# Designing a minibinder for the Sec-C motif containing protein from Deinococcus

Target sequence: MMRARYSAFALGDEAFVRRTWHPDHCPPDLNLDDGTRYLGLKVHAAQDDEVEFTVRLRAPGQGPGSFRERSRFTRLGGAWVYVDGDLT

Starting binder sequence: NYKILKEFEIGNLKIYLIKEEDEKLTFLIVSPKDNMRLKVTIDKNGEFDIQVEEVSKKEKGSGLLVFKKFMKILGKYYDEIKELMKKTYKEVYN

All structures and binding outcomes here are computed predictions, and none is an experimental measurement.

## Candidate 1

How does the starting binder respond to F48M, E54V, G63L and Y78N together?

Result: It comes out far behind in the prediction. No reliable binding arrangement emerges, so new contacts cannot be read. In the parent sequence, helix residue G63 makes a backbone hydrogen bond to target E69, and Y78 rests against target Q62. Leucine may crowd the first site and asparagine underfill the second, but neither change is isolated.

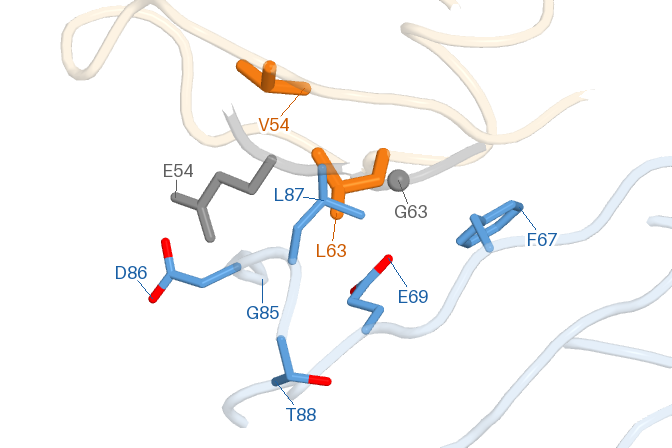
G63L and E54V near target E69, D86 and L87, with old side chains gray, new ones orange and target residues blue. Dashes in these pictures mark polar contacts in a single prediction; only those that persist from model to model count as bonds in the text.

## Candidate 2

What do F48Q, G63A, F67I and L74V do?

Result: They are predicted to diminish binding severely, and the parent sequence stays. Again the placement is uncertain. Binder F67 originally lies against target L57, G65 and F67, a surface isoleucine may cover less well. Both candidates so far replace binder F48 and G63, casting suspicion on those positions.

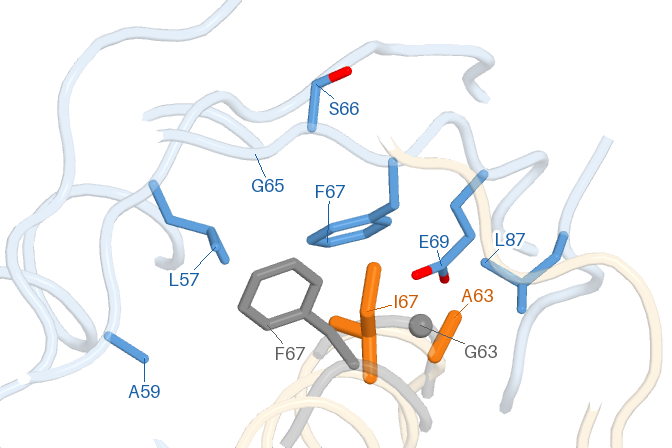
F67I and G63A with target L57, F67 and E69.

## Candidate 3

Do D49P, Q51N, E54P and V66K alter predicted binding?

Result: The effect is negative, so the set is dropped. N51 gains a hydrogen bond to target S66, and P54 and K66 still touch target L87. However, D49P removes a salt bridge to target R56, and binder V52 loses contact with target F67. Proline lacks a backbone NH and may distort the strand at 49, which runs alongside a target strand.

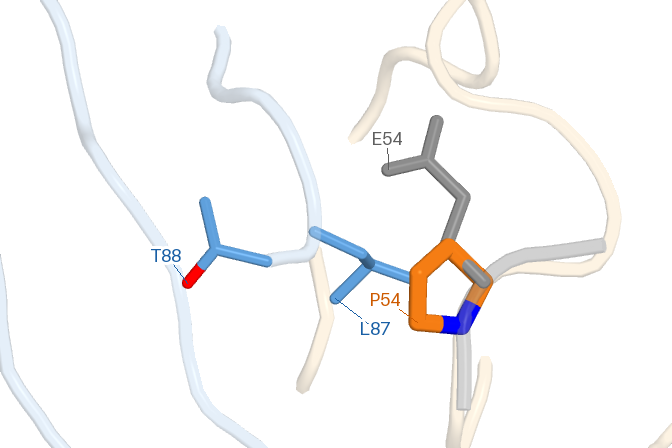
E54P beside target L87 and T88.

## Candidate 4

What happens with K82I, in the binder's helix?

Result: The prediction is essentially unchanged, and the parent sequence stands. Neither side chain makes lasting contact with the target, which probably explains why trading a charge for a hydrocarbon matters so little.

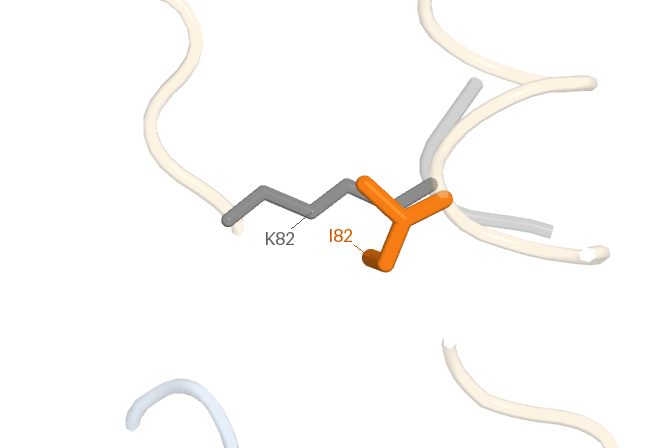
K82I, with no target residue close enough to draw.

## Candidate 5

How does the loop change K60N fare?

Result: It comes out level in the prediction and is not kept. Lysine only grazes target G85 and D86, while asparagine grazes H25 and P27. Elsewhere, binder V55 meets target L87 and binder K68 hydrogen-bonds to target Y38, without evident benefit.

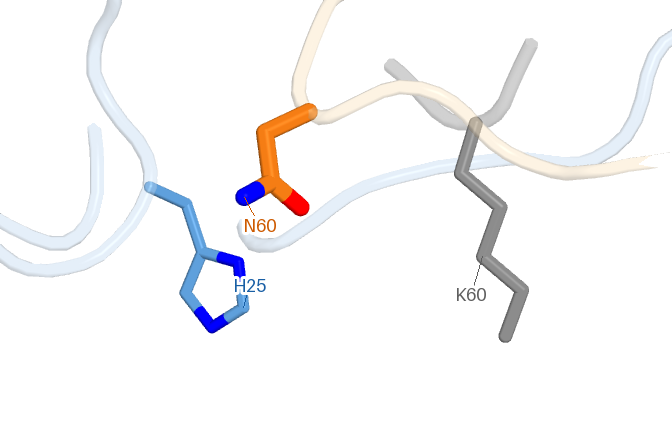
K60N near target H25, with the old binder laid onto the new pose.

## Candidate 6

What follows from pairing E54D with V66A?

Result: The predicted effect is neutral, so neither carries forward. Loop residue E54 sits near the like charge of target D86, while the shorter aspartate lies against target L87 and T88. Alanine gives up most of valine's contact with L87, but binder V52 now reaches that leucine, perhaps compensating.

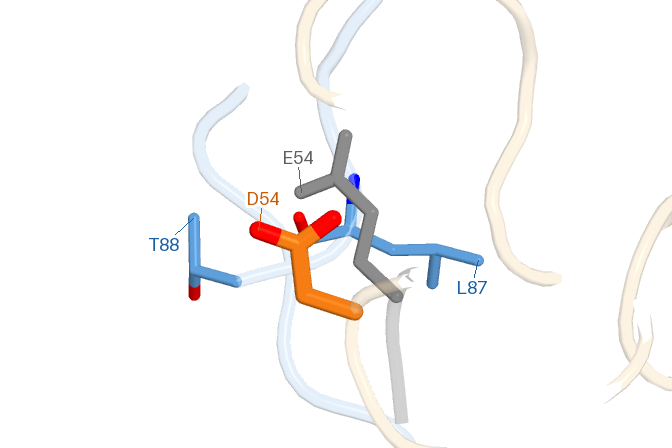
E54D next to target L87 and T88.

## Candidate 7

Where do E54M and L74T leave the design?

Result: Far behind in the prediction, so both are discarded. Methionine removes the charge near target D86 and still touches L87, and position 74 only brushes target Q62 with either side chain. Yet binder V52 and F67 both lose contact with target F67. Threonine, polar and less suited to helices, may unsettle the binder's fold.

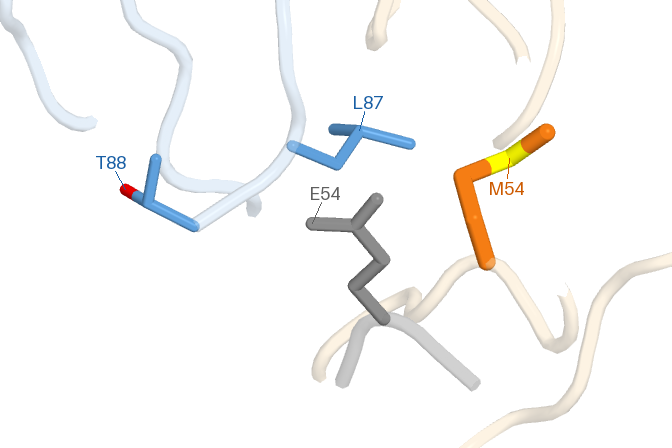
E54M with target L87 and T88.

## Candidate 8

What if E54M is combined with F67T?

Result: Predicted binding holds about steady, and the parent sequence remains. Binder T67 still touches target L57 and F67, though not G65. Binder V52, V66 and M71 lose packing, while L65 reaches target L30 and K68 bonds to target Y38. Since E54M is tolerated here, L74T is the likelier cause of candidate 7's drop.

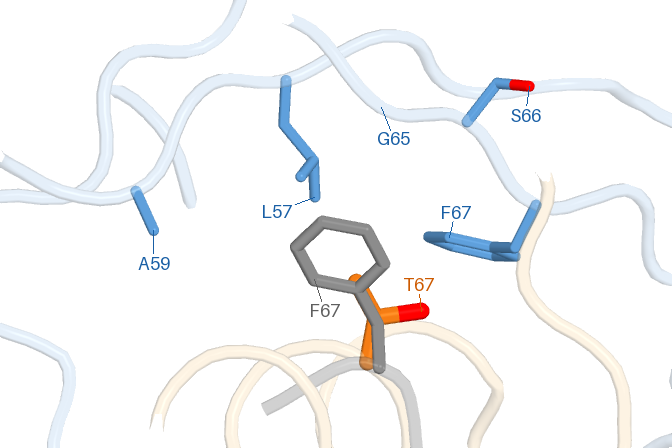
F67T facing target L57, G65 and F67.

## Candidate 9

How do two lysines, V52K and E54K, compare with the parent sequence?

Result: They come out about even in the prediction and are not adopted. Strand residue K52 preserves the backbone hydrogen bond with target S66 and touches target F67 and L87, plausibly through its hydrocarbon stem. K54 lies against target T88, with no salt bridge to D86. Binder E59 gains a backbone bond with L87, while binder K68 loses its bond to target T36.

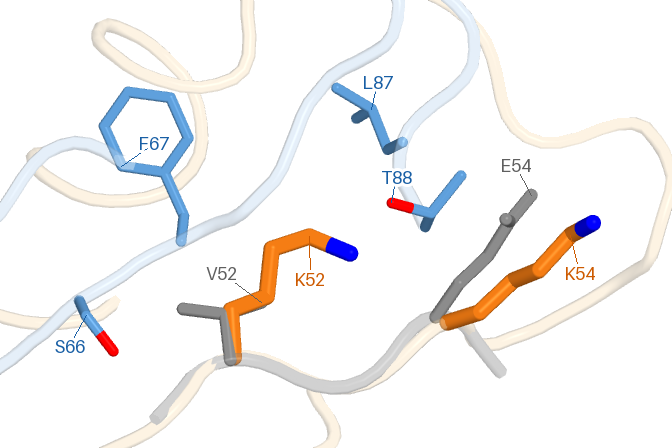
V52K and E54K among target S66, F67, L87 and T88.

## Candidate 10

What does the single helix change L74E do?

Result: The predicted effect is strongly negative, and leucine stays. Both side chains merely skim target Q62, so the contacts do not explain the loss. With L74V and L74T also appearing in sharp drops, leucine may be supporting the binder's own structure, a job that a charged side chain would do poorly.

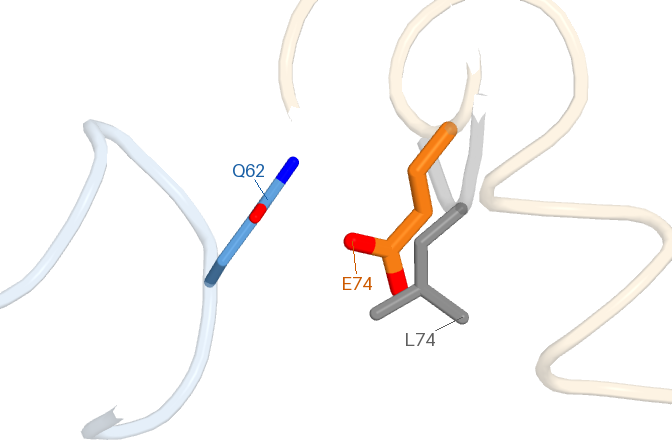
L74E near target Q62.

## Candidate 11

How does the binder handle F48L, Q51M, E54L and F67E?

Result: This set falls far behind in the prediction and is dropped. The model finds no dependable way to place the binder. F67E would bring a charge to the hydrophobic surface of target L57 and F67, plausibly costlier than the neutral threonine of candidate 8, although the other changes may contribute.

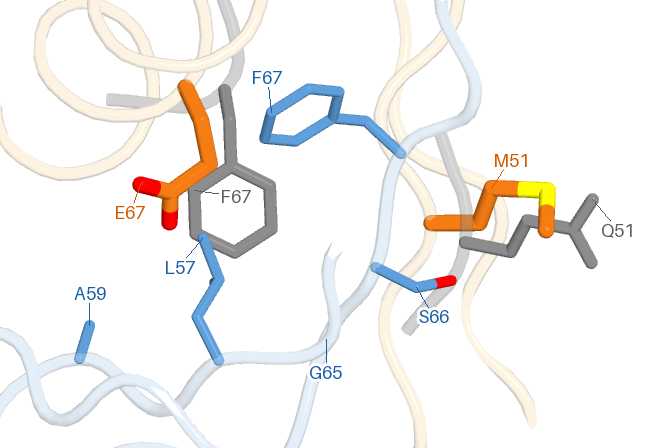
F67E and Q51M with target L57, G65, S66 and F67.

## Candidate 12

What does E54P do on its own?

Result: It is predicted to boost binding and becomes the parent sequence. Glutamate touches target L87 near the negative D86, whereas proline carries no charge and rests against target T88. Other replacements for this glutamate, all tested in combination, bring no gain, so proline's stiffening of the loop may matter beyond charge removal. Candidate 3's loss therefore probably stems from its other changes.

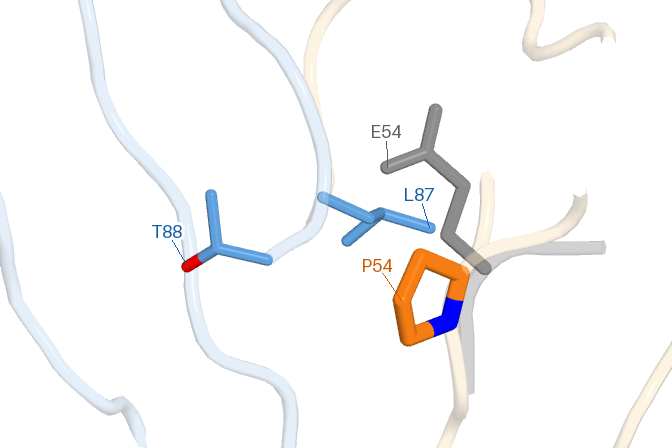
E54P alongside target L87 and T88.

## Candidate 13

With P54 in place, what comes of F48I, K60G, S62T and Y78K?

Result: The prediction scarcely moves, and the parent sequence is retained. In that parent, K60 touches target D84 and forms a salt bridge with D86; glycine loses both. T62 keeps serine's contacts with target W21 and Y82, and I48 remains peripheral. K78 trades tyrosine's contacts with target Q62 and G63 for a hydrogen bond to the backbone of target G61. These positions appear fairly forgiving, though the changes could offset each other.

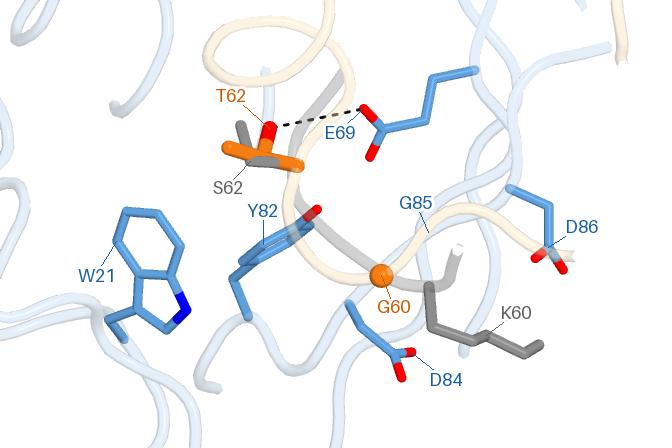
S62T and K60G with target W21, Y82, D84 and D86.

## Candidate 14

What is the effect of Q51T with G63R?

Result: The pair is predicted to diminish binding greatly and is set aside. Position 51 still only brushes target S66. Arginine reaches target F67, E69 and L87 and hydrogen-bonds to the backbones of target R68, D86 and T88. Meanwhile, binder V52 and F67 lose target F67, and binder S62 loses target Y82. A side chain at 63 may wedge the partners apart, which would also fit the leucine and alanine candidates.

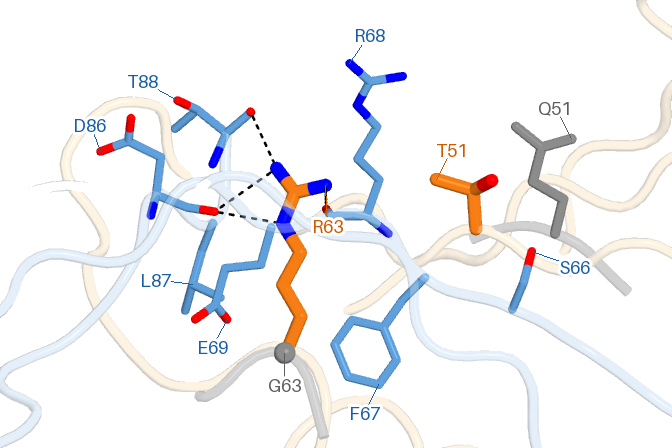
G63R and Q51T amid target S66, F67, E69 and L87.

## Candidate 15

How do Q51E and L64M fare together?

Result: They come out ahead in the prediction and join the parent sequence. E51, like glutamine, hardly meets target S66. In the helix, M64 keeps leucine's contacts with target F9, Y38 and F67 and adds Y6 and V55. Binder K68 also bonds to Y38, though binder F67 loses target F67. Long, flexible methionine probably fills this hydrophobic pocket better, but it is not tested alone.

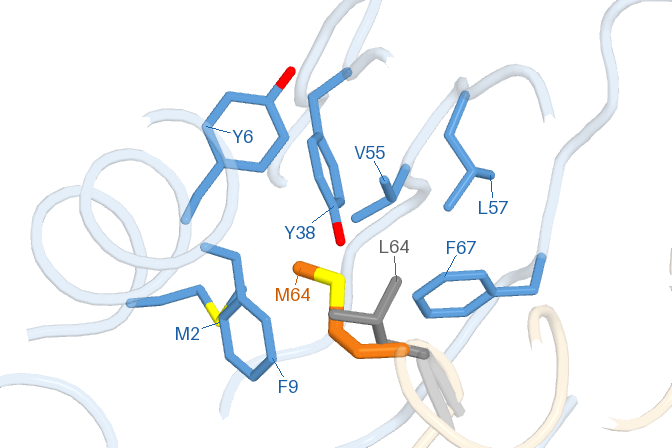
L64M among target Y6, F9, Y38, V55 and F67.

## Candidate 16

Does the charge reversal E21K, in the binder's second strand, matter?

Result: The predicted effect is negligible, so E21 stays. Neither side chain engages the target consistently, so the charge probably has little to act on.

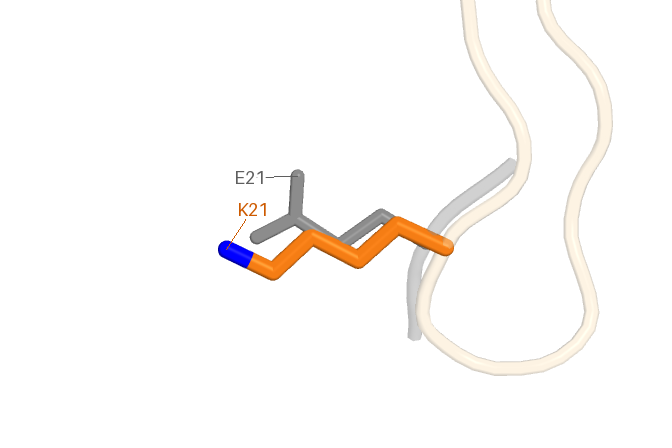
E21K, with no target residue near enough to be shown.

## Candidate 17

What do E9K, E53L, G61L and M71A do together?

Result: Their predicted effect is positive, and all are kept. Loop residue L61 preserves glycine's backbone bond with target G85, adds one to target Y82 and lies against target L87. L53 newly grazes that leucine, and binder V52 gains contact with it as binder V66 loses it. A71 gives up methionine's packing against target A59 and Q62 but keeps the backbone bond to Q62. K9 stays clear of the target, and binder F67 regains target F67. Better hydrophobic cover of L87 may explain the gain, though no change is isolated.

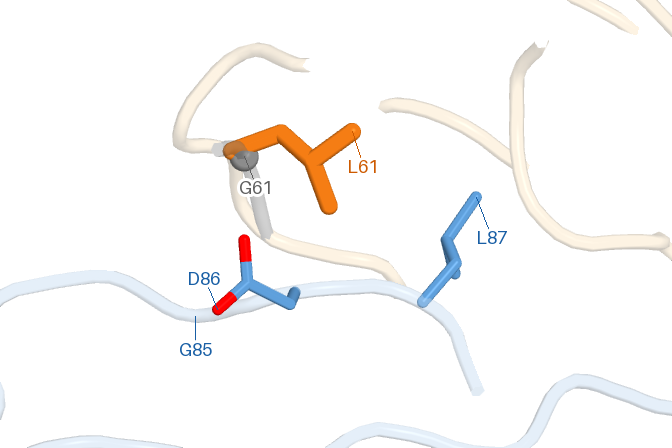
G61L beside target G85, D86 and L87.

## The final design

Candidate 17 is the best design, far ahead of the start in the prediction and with a confidently modelled interface. It carries E9K, Q51E, E53L, E54P, G61L, L64M and M71A.

Final sequence: NYKILKEFKIGNLKIYLIKEEDEKLTFLIVSPKDNMRLKVTIDKNGEFDIEVLPVSKKEKLSGMLVFKKFAKILGKYYDEIKELMKKTYKEVYN

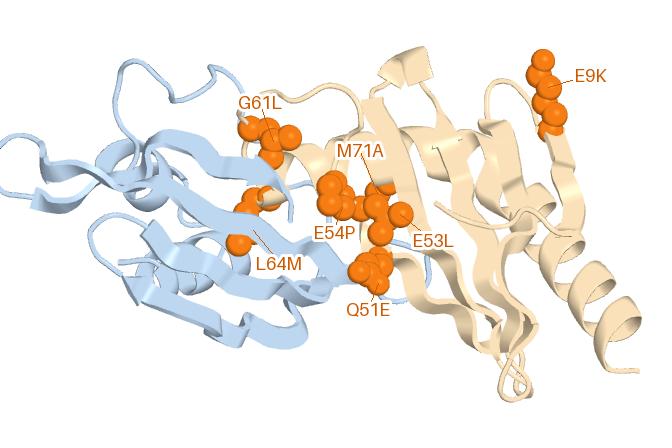
The final complex, with the target pale blue, the binder pale orange and side chains that differ from the start as orange spheres.

## What this target wants from a binder

The predictions favor a binder that combines backbone pairing with hydrophobic packing. Binder I50 and V52 pair with target P64 and S66, and binder L61 pairs with target G85. Around target L87 and T88, the best design places nonpolar side chains: V52, L61 and P54, the proline being the one individually demonstrated predicted gain.

In the helix, the predictions favor glycine at 63 and a flexible hydrophobic residue such as methionine at 64, facing target Y6, F9, Y38, V55 and F67. Binder L65 covers target W21, P27 and L30, and binder F67 covers target L57 and F67, although threonine is tolerated there in one combination. Lysine suits position 68, forming a salt bridge with target D34 and hydrogen bonds to T36 and Y38. Positions 60, 62 and 78 seem more adaptable.

The predictions argue against replacing L74, most clearly with glutamate. On evidence from combined changes only, they also disfavor a side chain at 63, a negative charge at 67 and proline at 49. Added contacts appear to be of little use when they displace those already holding the interface together.